Mutations at the interface between a nanobody and the toxin RelE

The target is RelE, the toxin of a toxin-antitoxin addiction module, from an unclassified member of Candidatus Peregrinibacteria. The site addressed here is a largely hydrophobic surface where helical residues lie beside strands and a short loop, with several charged side chains in and around it.

Target sequence: MYKIVITEHFKKQLKKLVKKDRFLKERVINTLNCFDKNQSIAIGRAIFKIRIQGLGKGKSGGYRLYIFLLEAEGILAPICIYSKNDIESISFDELADHFRLIKAELASLL

Starting nanobody sequence: QVQLQESGGGLVQAGGSLRLSCAASGSISDDDAVGWYRQAPGKQREFVAISVGGITMYAGSVKGRFTISRDNAKNTVYLQMNSLEPEDTAVYYCNVFKRLREYWGQGTQVTVSA

Backbone model:
Amino acid sequence: MYKIVITEHFKKQLKKLVKKDRFLKERVINTLNCFDKNQSIAIGRAIFKIRIQGLGKGKSGGYRLYIFLLEAEGILAPICIYSKNDIESISFDELADHFRLIKAELASLL
Amino acid sequence: QVQLQESGGGLVQAGGSLRLSCAASGSISDDDAVGWYRQAPGKQREFVAISVGGITMYAGSVKGRFTISRDNAKNTVYLQMNSLEPEDTAVYYCNVFKRLREYWGQGTQVTVSA
């Protein structure tokens, strides 16, 4: 299937959320391992948005996870993750900043 | 390896338009991420526009005024810049991310006079 590559940029984002949701890391990893582009919301052909269930802190639910699919290379790389309790929505500006950072890190791994 | 060459920069009055071009020495496909960045004197390089997988993303400061496009048959990336402001003055760099490698052009100067 896809090889999952997790950047330090994404790890830092996840660590902040795990402090408030101890099992979030497991749900994120399971989601990435079970990724099916045909059952996911495509933003375009290479970027997908995935909903991750929360643990019920507050009344609003869950997290949003953006991923970058390098289909020709068989690679799946998470871009960013945020809690709906902390951020109402993420703009393309903010997504582009996260994307730029993970892109540079992926390039350095060669 | 991909080499990138920008062109189309210059001096323009505020309110004017310019079209930047970036010629790539190798093939560019829709799945390659292409983009434009800029750097004003004394500032860090900042994101302007990205195109990848059929979507485009813009910095808030240029949204609605700038349009990134590509002609993959010509291996060329464009930035159409309209309603230019003095704050758009910078060196503009072309960027391509292909097969886990990142490539940069040498930059082209854009100067917007009041």

Residues are numbered sequentially along each chain, not by an antibody scheme. All structures and binding effects are model predictions, and experiments could show something different.

In the starting design, the nanobody's CDR1 Asp30 forms a salt bridge with target Arg45, and CDR2 Gly53 hydrogen bonds to the same residue, backbone to backbone. Binder Ala33, Ile50 and Val52 gather around target Phe99, while binder Phe47 and Met57 cover neighbouring helical residues. In CDR3, Phe97 and Leu100 lie across a hydrophobic patch that includes target Leu70, and Asn95 and Glu102 make polar contacts with target Lys103. Each mutant is made from, and compared with, the best design so far, called the working design.

The double mutation G53S+I55G, in CDR2, is predicted to improve binding. Ser53 keeps the main-chain hydrogen bond to target Arg45 and adds further hydrogen bonding and packing with it. Ile55 rests against target Ile43 and Ile47, whereas Gly55 only grazes Ile43 and Gly44. Elsewhere, binder Val52 moves from target Phe99 to Ala46, binder Phe97 loses its packing with target Ala107, and binder Glu102 loses its salt bridge to target Lys103. Removing the branched side chain may let CDR2 settle differently, but this mutant cannot separate the two mutations. Both are carried forward.

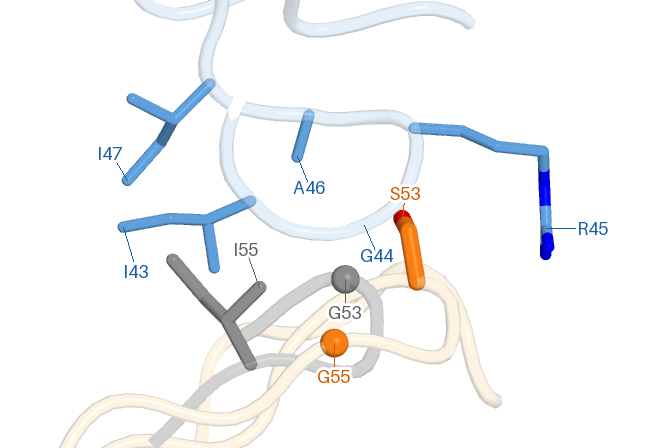
G53S+I55G beside target Ile43 to Ile47, with old side chains in gray, new ones in orange and target residues in blue. Dashes in these pictures mark polar contacts in a single prediction; the text counts only contacts that most of the models share.

R99M, in CDR3, is strongly disfavored by the calculation. Binder Arg99 makes only glancing contact with target Glu73 and Leu110, yet the methionine mutant cannot be placed reliably on the target. Methionine is long but uncharged, so a lost attraction to Glu73 is possible, although such light contacts do not explain the size of the effect. Arg99 stays.

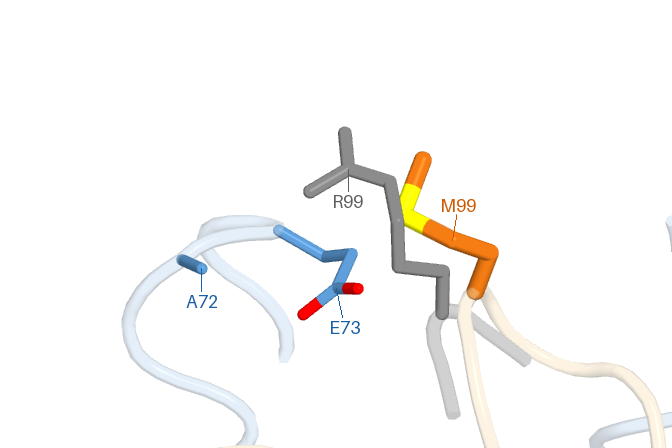
R99M with target Ala72 and Glu73.

With A33S, in CDR1, predicted binding is stronger. Ala33 lies against the ring of target Phe99, while Ser33 instead forms a hydrogen bond with target Lys103. The hydroxyl adds little bulk and plausibly gives the lysine a useful polar partner beside an otherwise hydrophobic surface. The working design now carries A33S+G53S+I55G.

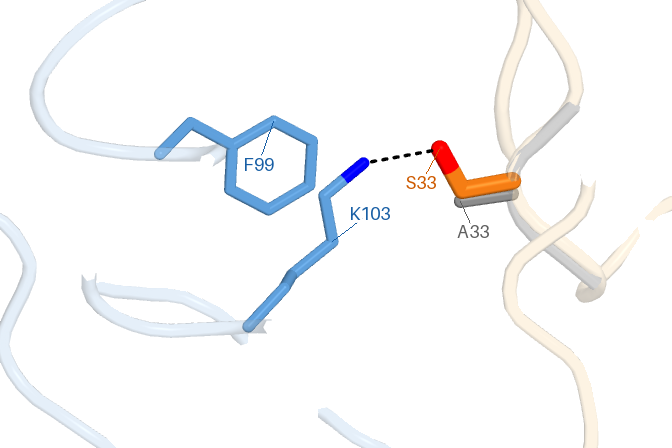
A33S with target Phe99 and Lys103.

Y58R+F97H, spanning CDR2 and CDR3, is predicted to impair binding severely. Binder Tyr58 only brushes target Phe92, but binder Phe97 is packed against target Phe68 and Lys103. The mutant has no dependable binding geometry from which to read new contacts. A smaller, more polar histidine may suit that hydrophobic patch poorly, though the pair alone does not show which mutation is responsible. Neither is kept.

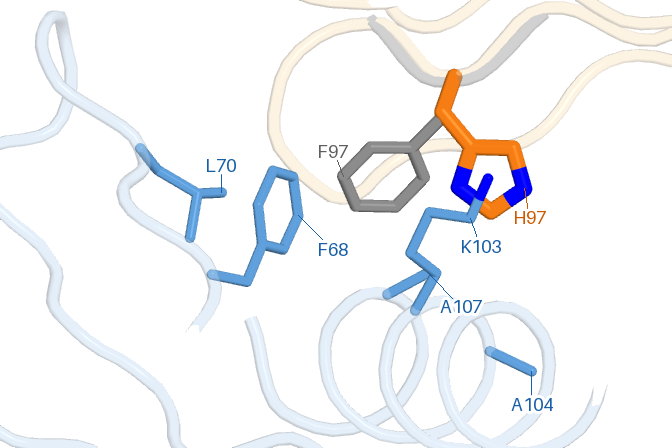
F97H laid onto the earlier design's pose, among target Phe68, Leu70, Lys103, Ala104 and Ala107.

Predicted binding is far weaker for T56N+R99V, also in CDR2 and CDR3. Both original residues sit at the margin of the interface, Thr56 near target Ile43 and Arg99 near target Glu73, and the mutant's position on the target is uncertain. The result resembles that of R99M, so losing the arginine may be sufficient, but a contribution from Asn56 cannot be excluded. The working design is unchanged.

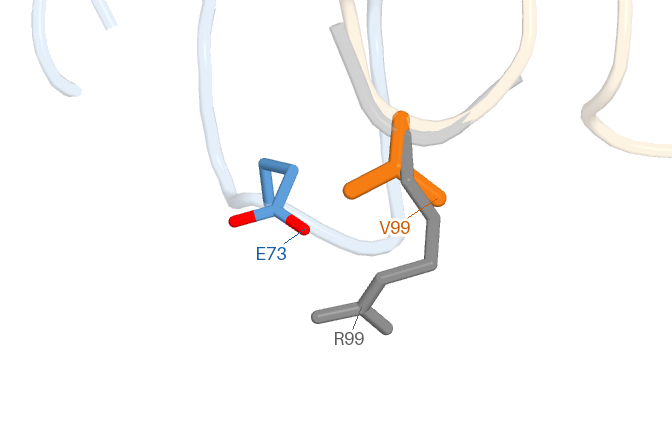
R99V beside target Glu73.

The CDR2 pair I50R+S53R is heavily disfavored by the calculation. Binder Ile50 provides a hydrophobic contact to target Phe99, and Ser53 fits against target Arg45 and Ala46. No credible complex emerges with the arginines. One would bring charge into a nonpolar contact, and the other would put a long positive side chain next to Arg45. Either could account for the loss, and both are discarded.

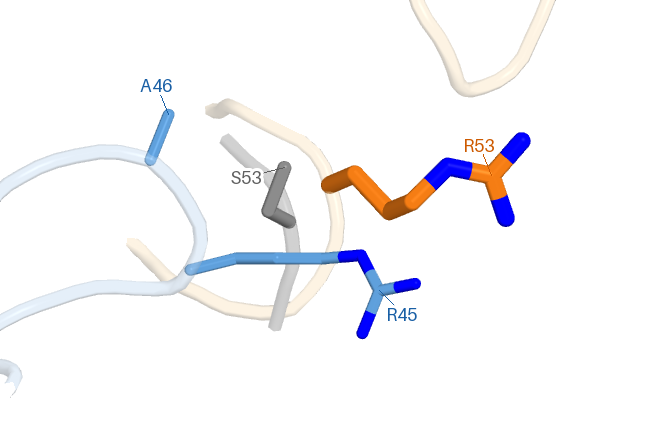
S53R beside target Arg45 and Ala46.

A59G, at the end of CDR2, leaves predicted binding about the same. Alanine and glycine both make only marginal contact with target Asp93, which suggests that the methyl group does little at the interface. The working design retains Ala59.

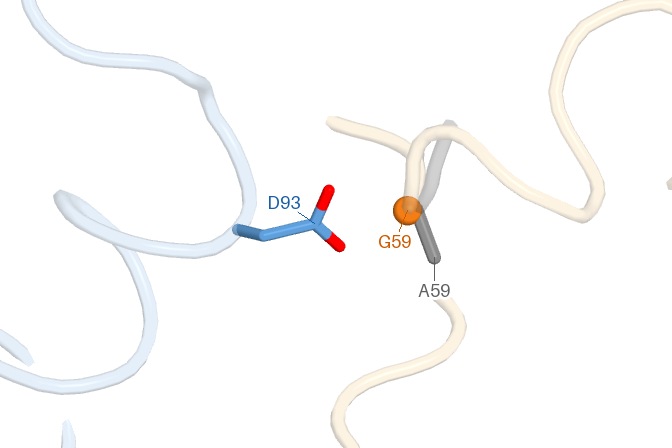
A59G near target Asp93.

S53Y is predicted to impair binding greatly. The small CDR2 serine hydrogen bonds to target Arg45 and sits close against it and Ala46, whereas the tyrosine mutant finds no well-defined placement. A hydrogen bond between backbones requires the chains to approach closely, and an aromatic ring probably leaves too little room for that. The mutation is dropped.

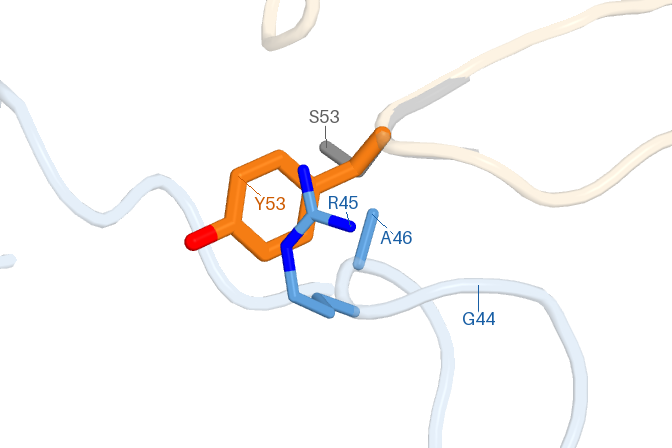
S53Y laid onto the earlier design's pose, with target Gly44, Arg45 and Ala46.

The calculation is essentially indifferent to D31Q in CDR1. Asp31 lightly touches target Arg45, and Gln31 touches target Ala72 just as lightly. Binder Ser53 also loses its additional hydrogen bond to Arg45 without evident cost, which suggests that this bond is worth little. Asp31 remains in the working design.

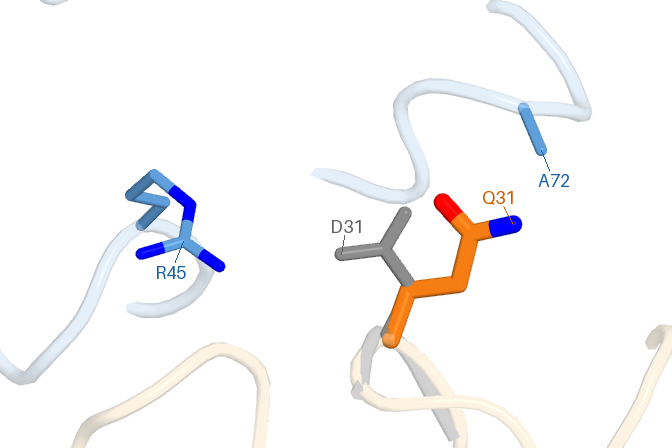
D31Q with target Arg45 and Ala72.

R99Y makes predicted binding much weaker. The CDR3 arginine only just reaches target Glu73, but with tyrosine, as with methionine, the complex is no longer modelled with confidence. Every mutant that makes this position neutral fares badly, consistent with a role for positive charge near Glu73. An effect on the shape of CDR3 is also possible, and the contacts do not settle the matter. Arg99 is kept.

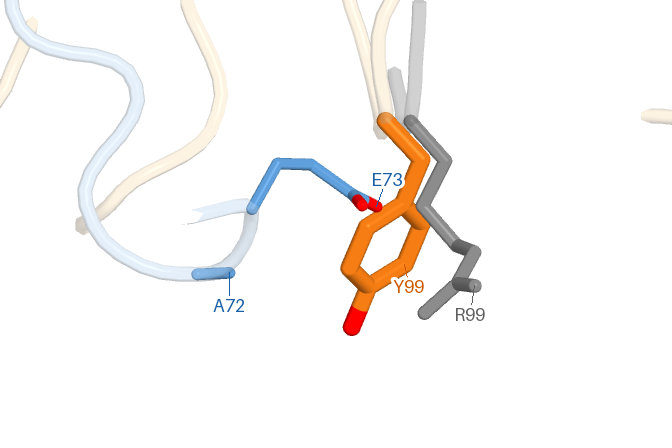
R99Y with target Ala72 and Glu73.

L100P, in CDR3, is sharply disfavored by the calculation. Binder Leu100 nestles against target Leu70, Glu73 and Leu110, and the proline mutant has no reliable bound arrangement. Proline shortens the hydrophobic reach, removes the backbone NH and restricts the loop, so it may disturb both packing and conformation. It is not carried forward.

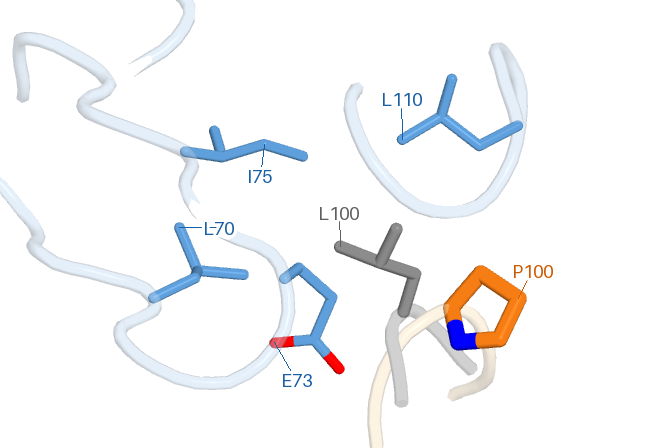
L100P laid onto the earlier design's pose, with target Leu70, Glu73, Ile75 and Leu110.

S53G, which restores the starting residue in CDR2, is predicted to improve binding. Gly53 gives up the serine's packing with target Arg45 and Ala46 and its additional hydrogen bond, retaining the bond between the backbones. Meanwhile, binder Ser33 gains packing against target Phe99. Glycine outperforms serine, which far outperforms tyrosine, so close approach or backbone freedom appears to matter more here than added contacts. The earlier gain from G53S+I55G therefore probably comes from I55G, although that comparison lacks Ser33. The working design becomes A33S+I55G.

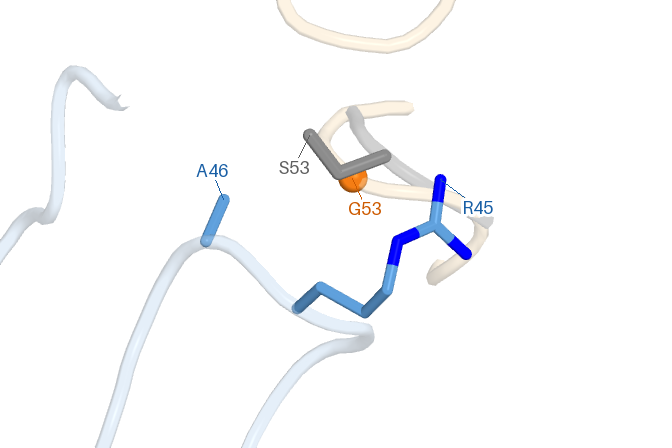
S53G beside target Arg45 and Ala46.

With G54W, at the next CDR2 position, predicted binding is weaker. Gly54 skims target Gly44 and Arg45, while Trp54 packs against Arg45. The new contact does not explain the loss, and may be outweighed by strain in a turn better suited to glycine. Gly54 stays.

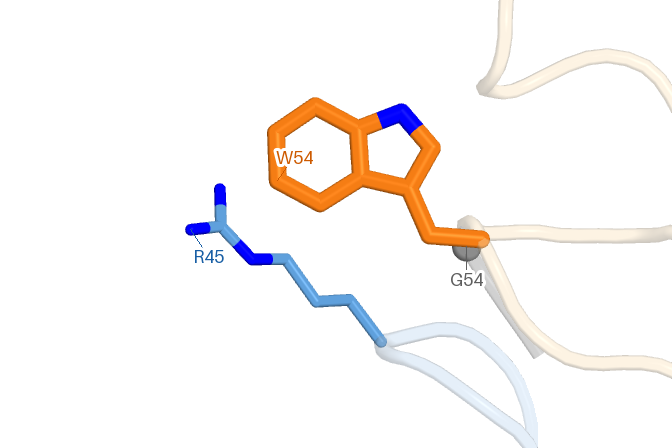
G54W beside target Arg45.

Y58R on its own has no appreciable effect on predicted binding. Arginine, like tyrosine, makes only slight contact with target Phe92, and the binder's framework Phe47 gains packing with that residue. This tolerance points to F97H as the damaging part of Y58R+F97H, with the caveat that the two backgrounds differ at position 53. The working design keeps Tyr58.

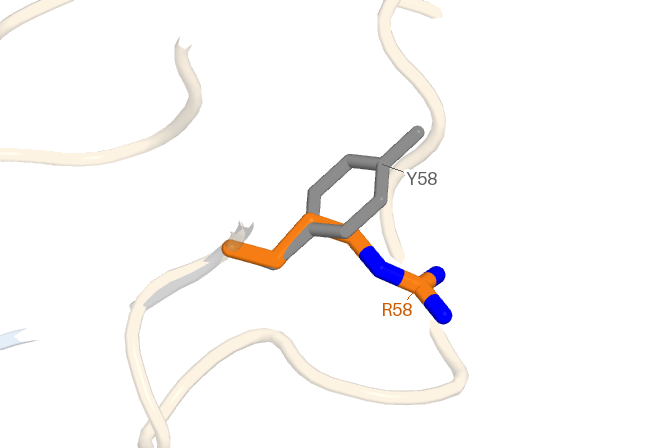
Y58R, with no target residue close enough to be drawn.

R101W, in CDR3, is predicted to impair binding by a large margin. Binder Arg101 lies against target Leu110, whereas Trp101 makes only faint contact with Ala107 and Leu110. Binder Ser33 also loses its packing with target Phe99. The flexible aliphatic stem of arginine may follow this surface in a way that a rigid indole cannot, and the change at Ser33 suggests that the disturbance spreads beyond CDR3. Arg101 is retained.

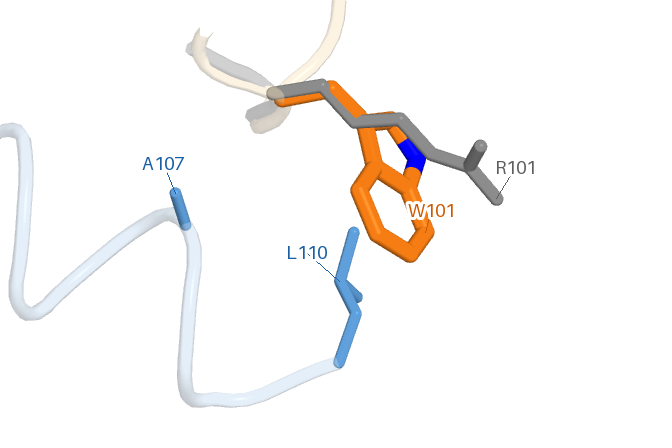
R101W with target Ala107 and Leu110.

G54V is strongly disfavored by the calculation and is not kept. Gly54 has little contact with target Gly44 and Arg45, yet the valine mutant yields no trustworthy complex. Since valine does more harm than the larger tryptophan, size alone is an unlikely cause. Both results fit a CDR2 turn that needs backbone angles accessible to glycine and especially difficult for a beta-branched residue.

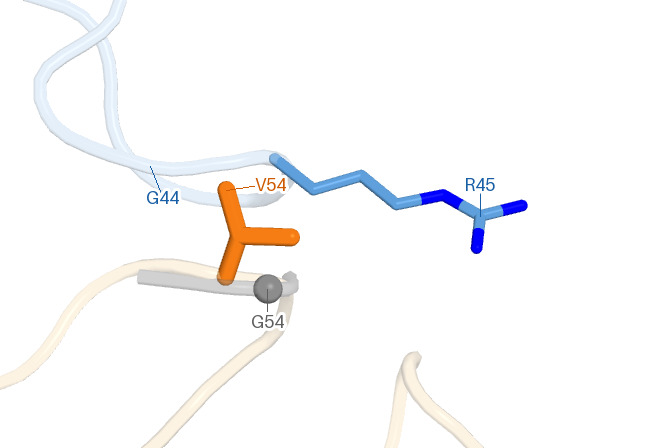
G54V beside target Gly44 and Arg45.

The best design overall is A33S+I55G. Its predicted binding is much stronger than that of the starting nanobody, and its interface is modelled with confidence.

Final sequence: QVQLQESGGGLVQAGGSLRLSCAASGSISDDDSVGWYRQAPGKQREFVAISVGGGTMYAGSVKGRFTISRDNAKNTVYLQMNSLEPEDTAVYYCNVFKRLREYWGQGTQVTVSA

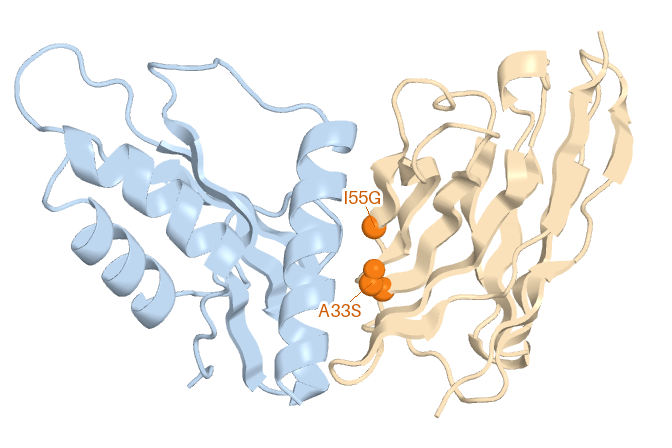
The whole final complex, with the target in pale blue, the binder in pale orange and the changes from the start, A33S+I55G, as orange spheres.

The predictions favor a binder that covers the hydrophobic face of RelE with nonpolar side chains. Binder Ile50 meets target Phe99, Val52 meets target Ala46 and Ile47, and Met57 meets target Ile43, Phe92 and Leu95. In CDR3, aromatic Phe97 covers target Phe68, Leu70 and Lys103, while aliphatic Leu100 reaches target Glu73, Ile75 and Leu110. Framework Tyr37, Phe47 and Gly60 extend the interface along the helix. Several of these roles rest on modelled contacts rather than on isolated mutations. The favored polar features are a small hydroxyl at binder position 33 for target Lys103 and a close backbone approach at position 53 to target Arg45, alongside the untested salt bridge from binder Asp30.

Beside the target loop, the predictions favor glycine at binder positions 53 and 54, and probably at 55. They also favor arginine at binder positions 99 and 101, despite modest direct contacts, while positions 31, 58 and 59 tolerate the single mutations tried. The changes to avoid are added bulk in the CDR2 turn, proline at 100, replacement of either CDR3 arginine with the neutral residues tried and, less certainly, polar or charged side chains at 50 and 97.